The target is a CFEM domain-containing protein from Aspergillus.

Target sequence: MKLSAIFAIGLASLAASQSINDVPKCAVPCLQDAVKSETSCGASDFKCACKGDNYKKVQSASTGCVIKACGQDVAIEQVVPAVQKLCGK

Starting nanobody, numbered sequentially along the chain: QVQLQESGGGLVQAGGSLRLSCAASGNIDNIVEMGWYRQAPGKEREFVASINIKGRTVYADSVKGRFTISRDNAKNTVYLQMNSLKPEDTAVYYCAVLKLPEEGSRPFKFYWGQGTQVTVSS

Predicted starting complex, target first:
């Protein structure tokens, strides 16, 4: 029972990590750079980056980078939906 | 929908310059990115440069330092200044815009111009 409780807490942490892992890897540096440049959030603090005006600032700043790094089709079909899901949009 | 009118292509000697223009008209709401792509004979279309509404730019490595993208927000027009042109820059250049979906809509959409030929002679 003790191990199961620790495991459950670890699973909750891993589940939060799994949400960011759904974003195609080619886009992650673009998103982190945009968060760092456009917001007061830590570069990997996506909970902070999803709030208020931060979301649109990061989207605007990262779009060209994501298209260059992932290509047009992956950017639209995979990156956008994954980010929307991550931020509850 | 969105209409894109490209201009400025032509024939130029290596080392020369051209300036491309692309004016967007029609339904221009929610354009978030404007840019240029090119397609050389027998090759896939490739990214050249893009600019967002705040003026943040991205360039393909092959054109960085030689090409400059800029925009006039009042006219919804994007420009590509191409300097130090090389024969390898020969391609059809396509203007593209990306529109964000309206609130509650999902599909982002690219809109494409008809292309303008750029030919760089050696």
């Amino acid at each position: 029972m003790k191990l199961s409780a620790i495991f459950a807490i670890g699973l909750a942490s891993l589940a939060a990590s799994q949400s960011i892992n759904d974003v195609p890897k080619c886009a992650v540096p673009c998103l982190q750079d945009a968060v760092k440049s456009e917001t007061s959030c830590g570069a990997s603090d996506f909970k902070c980056a999803c709030k208020g005006d931060n979301y649109k600032k990061v989207q605007s700043a990262s779009t060209g980078c994501v298209i260059k790094a992932c290509g047009q089709d992956v950017a639209i079909e995979q990156v956008v939906p994954a980010v929307q899901k991550l931020c509850g949009k | 929908q969105v209409q894109l009118q490209e201009s400025g292509g032509g024939l130029v000697q290596a080392g020369g310059s051209l300036r491309l223009s692309c004016a967007a008209s029609g339904n221009i709401d929610n354009i978030v990115e404007m840019g240029w792509y090119r397609q050389a004979p027998g090759k896939e279309r490739e990214f050249v440069a893009s600019i967002n509404i705040k003026g943040r730019t991205v360039y393909a490595d092959s054109v960085k330092g030689r090409f400059t993208i800029s925009r006039d927000n009042a006219k919804n027009t994007v420009y590509l200044q191409m300097n130090s042109l090389k024969p390898e820059d020969t391609a059809v250049y396509y203007c593209a815009v990306l529109k964000l979906p309206e609130e509650g809509s999902r599909p982002f959409k690219f809109y494409w111009g008809q292309g303008t030929q750029v030919t760089v002679s050696s």

All structures and effects on binding here are computed predictions, with no experiment to confirm them.

## Round 1: S50T/L98T/F110H

The binder's Phe110 in CDR3 packs against target Ile67, Gln72 and Ile76. Leu98 grazes target Thr63, Ile67 and Ile76, while Ser50 in CDR2 brushes target Gly64. Bearing these substitutions, the binder is predicted to bind far less strongly, and it has no reliable pose. Making two hydrophobic residues more polar probably suits the isoleucine patch poorly, though no single substitution can be blamed.

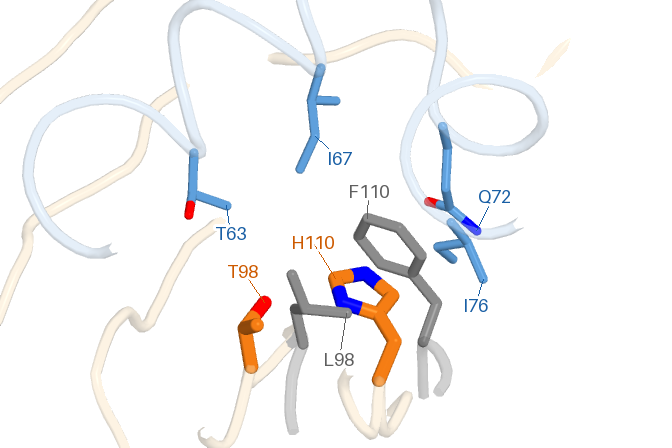
F110H and L98T near target Thr63, Ile67, Gln72 and Ile76, with old side chains gray, new ones orange and target residues blue. Each close-up shows one of several predicted models, with close polar atoms joined by dashes; the text follows the consensus of the predictions, so the two can differ.

## Round 2: E33L

Glu33 in the binder's CDR1 rests against target Thr63. The E33L variant shows much poorer predicted binding and cannot be placed with confidence. Leucine may fit badly here, or the carboxylate may matter in a way this one contact doesn't reveal.

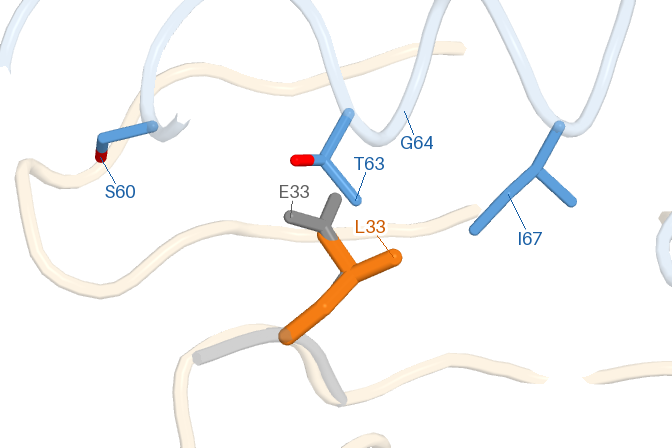
E33L overlaid on the earlier pose, near target Ser60, Thr63, Gly64 and Ile67.

## Round 3: N52R

Asn52 in the binder's CDR2 hydrogen-bonds to the backbone of target Ser60. Predicted binding after N52R is far weaker, with no dependable pose. A short amide suits a close approach to a helix backbone, and arginine is probably too long for the space.

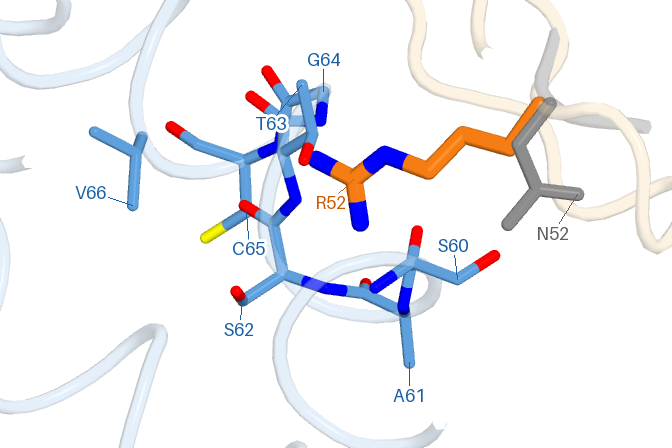
N52R overlaid on the earlier pose, beside target Ser60 through Val66.

## Round 4: I53P

Ile53 in the binder's CDR2 makes no steady contact with the target. The variant's predicted affinity comes out ahead of the starting design's, so I53P enters the template, the best design so far. Pro53 only brushes target Ser60, which explains little. Since proline restricts the backbone, it may steady the loop next to Asn52.

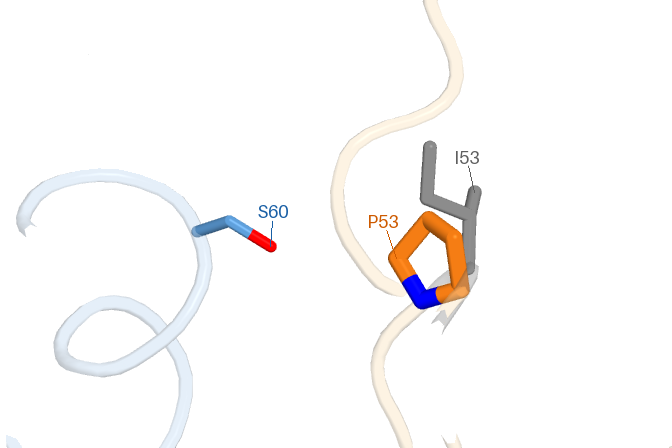
I53P beside target Ser60.

## Round 5: R56Y

The binder's Arg56, also in CDR2, hydrogen-bonds to target Ser37 and packs on Ala61. Think of R56Y as a large downgrade to predicted binding.

Tyr56 keeps the Ala61 contact and both packs and hydrogen-bonds with target Glu38, while binder Leu100 settles against target Gln59. These gains apparently don't make up for losing the Ser37 bond and a positive charge near acidic Glu38.

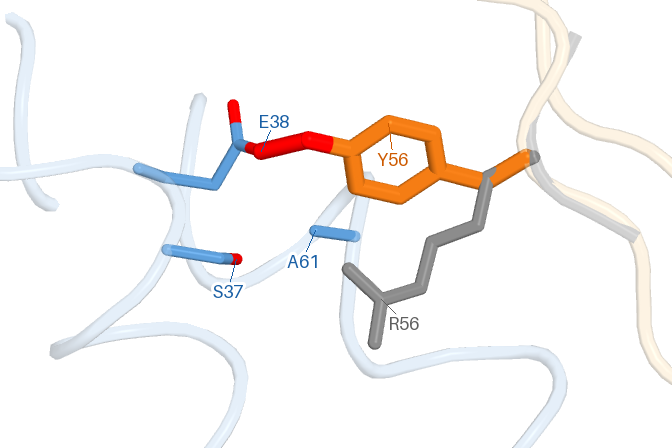
R56Y with target Ser37, Glu38 and Ala61.

## Round 6: V32L

Val32 in the binder's CDR1 has no lasting target contact. With V32L, the binder is predicted to bind more strongly, and the substitution joins the template.

Leu32 reaches target Gln59, Ser60 and Thr63, although binder Arg56 loses its bond to target Ser37. The gain could come from the new packing or from removing valine, whose branch next to the backbone may constrain the loop.

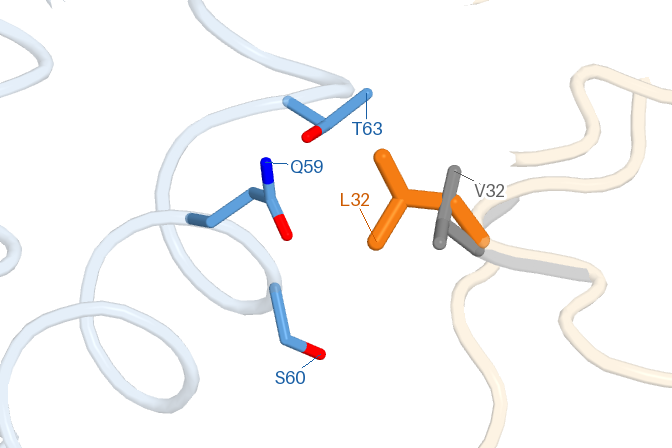
V32L with target Gln59, Ser60 and Thr63.

## Round 7: V58A/Y59L/F108L

In CDR2, the binder's Val58 packs on target Gly64 and Lys68, and the Tyr59 backbone hydrogen-bonds to that lysine. Phe108 in CDR3 covers target Gln59, Ile76 and Val80. This variant shows much poorer modelled binding.

Leu59 keeps the backbone bond, but Ala58 loses target Lys68 and Leu108 loses target Gln59. Binder Leu32 also leaves target Ser60, while Arg56 regains target Ser37. Thinner packing from the smaller side chains is a likely cause, though their shares can't be separated.

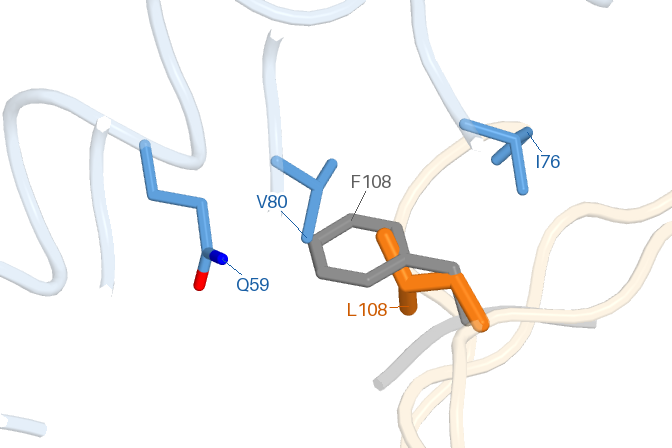
F108L with target Gln59, Ile76 and Val80.

## Round 8: L100I/G104E/R106N

In the binder's CDR3, Leu100 grazes target Gln59, and neither Gly104 nor Arg106 holds a steady contact. Predicted binding after these substitutions is stronger, and all three go into the template.

Ile100 still only grazes target Gln59, Asn106 stays clear, and Glu104 lightly touches target Gln84 and Lys89. Elsewhere, binder Arg56 recovers its bond to target Ser37 and Val58 packs on target Cys65. A more negative loop may suit Lys89, or the binder may sit better overall, but no one substitution can take the credit.

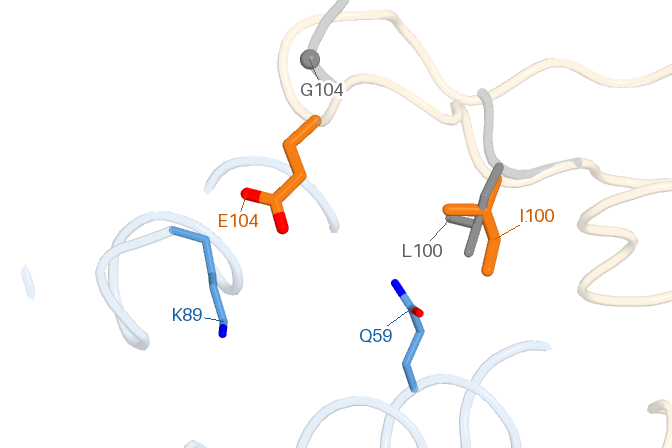
G104E and L100I with target Gln59 and Lys89.

## Round 9: N52Q/R56L/I100K

The binder's Asn52 now hydrogen-bonds to both the backbone and side chain of target Ser60. Arg56 forms a salt bridge with target Glu38, bonds to Ser37 and the Ala61 backbone, and packs on Ala61. Ile100 brushes target Gln59.

The variant's predicted affinity falls far behind the template's, and no trustworthy pose emerges. Leucine cannot make arginine's polar contacts, and glutamine may overshoot target Ser60, so there is more than one plausible cause.

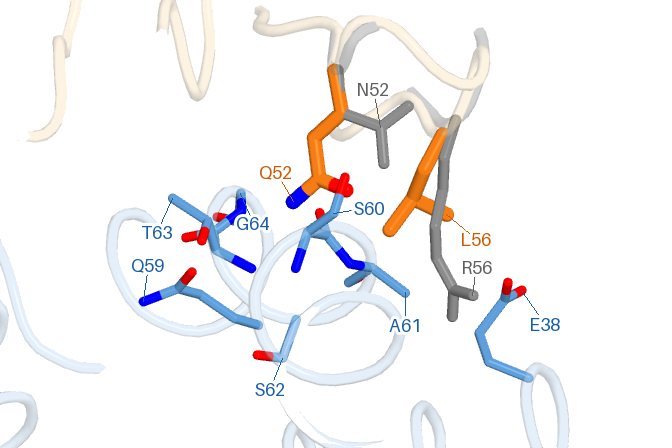
R56L and N52Q overlaid on the earlier pose, near target Glu38, Ser60 and Ala61.

## Round 10: L32I/L98M/I100V

The binder's Leu32 lies against target Gln59, Ser60 and Thr63, Leu98 packs on target Ile76, and Ile100 skims target Gln59. Think of this set as a downgrade to predicted binding.

Ile32 loses target Thr63, Met98 only grazes target Thr63, Ile67 and Ile76, and Val100 touches as lightly as before. Binder Val58 also loses target Cys65. All three replacements are hydrophobic, so shape probably matters, though the responsible position is unclear.

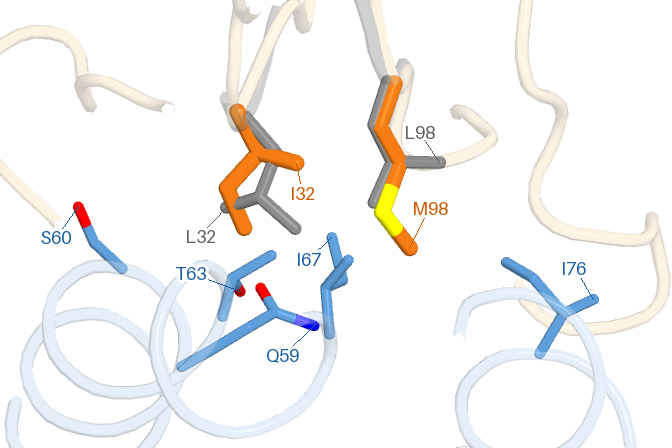
L32I and L98M with target Gln59, Ser60, Thr63, Ile67 and Ile76.

## Round 11: Y59D

The binder's Tyr59 bonds to target Lys68 through its backbone. Bearing Y59D, the binder is predicted to bind with about the same strength, and the template stays. Asp59 keeps that bond, although binder Val58 slips off target Cys65. A backbone contact needs no particular side chain, which likely explains the tolerance.

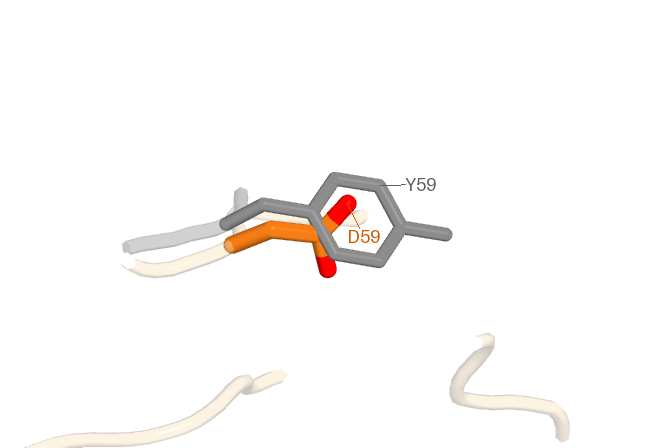
Y59D, with no target residue close enough to be drawn.

## Round 12: N52Q/L98H/F110S

The binder's Asn52 holds target Ser60, Leu98 meets target Ile76, and Phe110 covers target Ile67, Gln72 and Ile76. The variant shows far poorer predicted binding and no convincing pose. As in round 1, polar replacements at 98 and 110 may leave the isoleucines uncovered, but N52Q could also account for the drop.

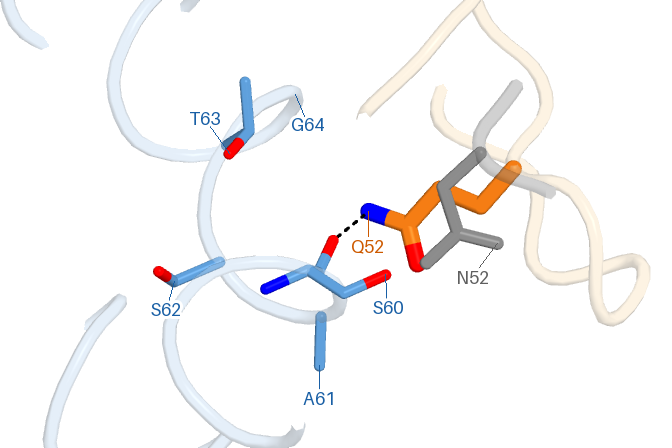
N52Q beside target Ser60 through Gly64.

## Round 13: L32S

The binder's Leu32 packs on target Gln59, Ser60 and Thr63. Predicted binding after L32S is about the same, so the template keeps leucine. Ser32 makes no steady contact, which suggests that leucine's packing is dispensable and that round 6 owed more to removing valine.

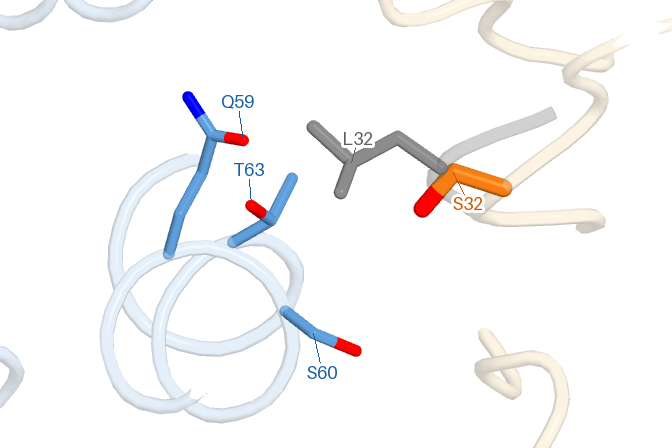
L32S with target Gln59, Ser60 and Thr63.

## Round 14: L32N/F108D/F110P

Binder Leu32 touches target Gln59, Ser60 and Thr63, Phe108 rests on target Val80, and Phe110 spans target Ile67, Gln72 and Ile76. The variant's computed affinity comes out far behind, without a credible pose. Since position 32 tolerates serine, suspicion falls mainly on the lost aromatic rings. Aspartate is a poor partner for valine, and proline may distort CDR3.

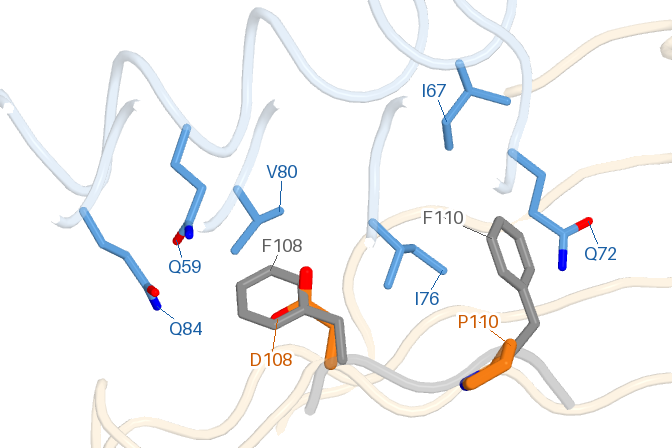
F108D and F110P overlaid on the earlier pose, near target Ile67, Gln72, Ile76 and Val80.

## Round 15: N52R

This substitution returns on the current template, where binder Asn52 makes two hydrogen bonds to target Ser60. Think of N52R as a severe downgrade to predicted binding here too. The pose is again unresolved, suggesting that the intervening changes have made no room for arginine.

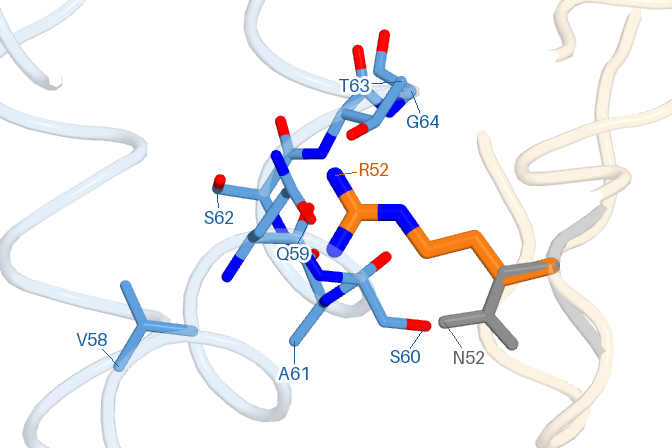
N52R overlaid on the earlier pose, along target Val58 through Gly64.

## Round 16: N52Q

Here glutamine alone replaces binder Asn52, the partner of target Ser60. Bearing N52Q, the binder is predicted to bind far less strongly and finds no secure pose. The amide is retained and only one methylene is added, so reach appears critical. This substitution could by itself explain rounds 9 and 12, which therefore say little about their other changes.

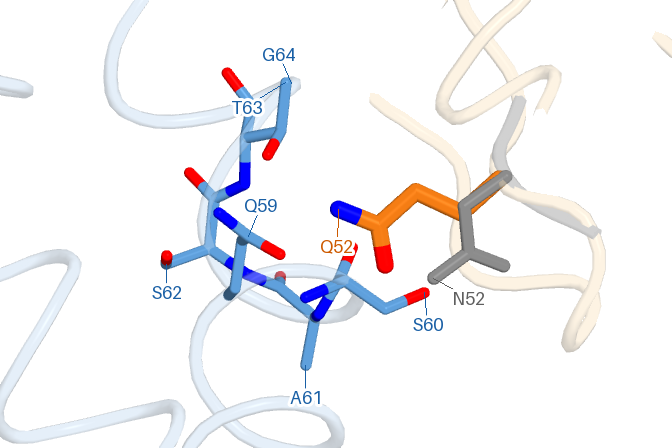
N52Q overlaid on the earlier pose, along target Gln59 through Gly64.

## Round 17: L32V

L32V restores the starting residue where binder Leu32 meets target Gln59, Ser60 and Thr63. The variant shows much poorer predicted binding.

Val32 has no steady contact, but neither does the tolerated serine, so lost packing doesn't explain the drop. Valine and the isoleucine of round 10 both branch at the beta carbon, unlike leucine and serine, and that shape may disturb CDR1.

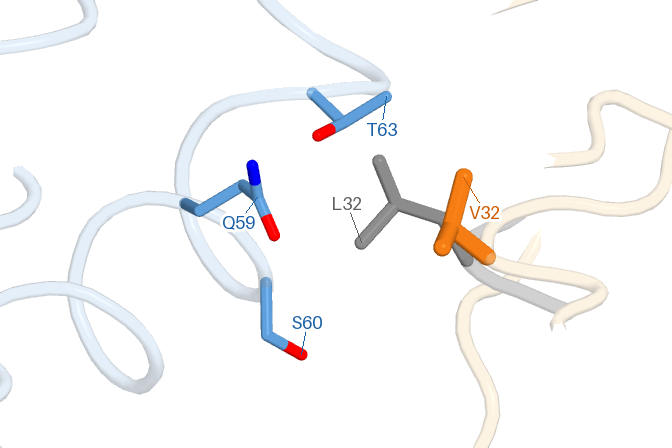
L32V with target Gln59, Ser60 and Thr63.

## What the target wants

The best design is the round 8 template, carrying V32L/I53P/L100I/G104E/R106N. It is predicted to bind far better than the start, with moderate confidence in the modelled interface.

Final sequence: QVQLQESGGGLVQAGGSLRLSCAASGNIDNILEMGWYRQAPGKEREFVASINPKGRTVYADSVKGRFTISRDNAKNTVYLQMNSLKPEDTAVYYCAVLKIPEEESNPFKFYWGQGTQVTVSS

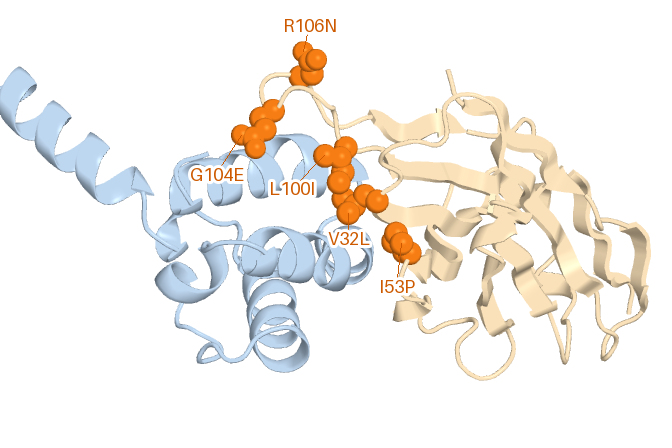
The final complex, with the target pale blue, the binder pale orange and side chains that differ from the start as orange spheres.

The predictions favor a precise polar fit from the binder's CDR2: short Asn52 against target Ser60, and positively charged Arg56 at target Ser37, Glu38 and Ala61. Proline is preferred to isoleucine at binder position 53, and glutamate to leucine at 33.

They also appear to favor hydrophobic bulk from binder Leu98, Phe108 and Phe110 over target Ile67, Ile76 and Val80, although that evidence comes from combined substitutions. Binder Val58 packs around target Gly64 and Lys68. The untested framework residues Phe47 and Asp61 meet that lysine through packing and a salt bridge, and Trp112 rests on target Gln72.

Binder position 59 contributes through its backbone and accepts aspartate, while 32 accepts leucine or serine. The predictions argue against longer side chains at 52, tyrosine at 56, beta-branching at 32, and probably smaller or polar residues over the hydrophobic patch.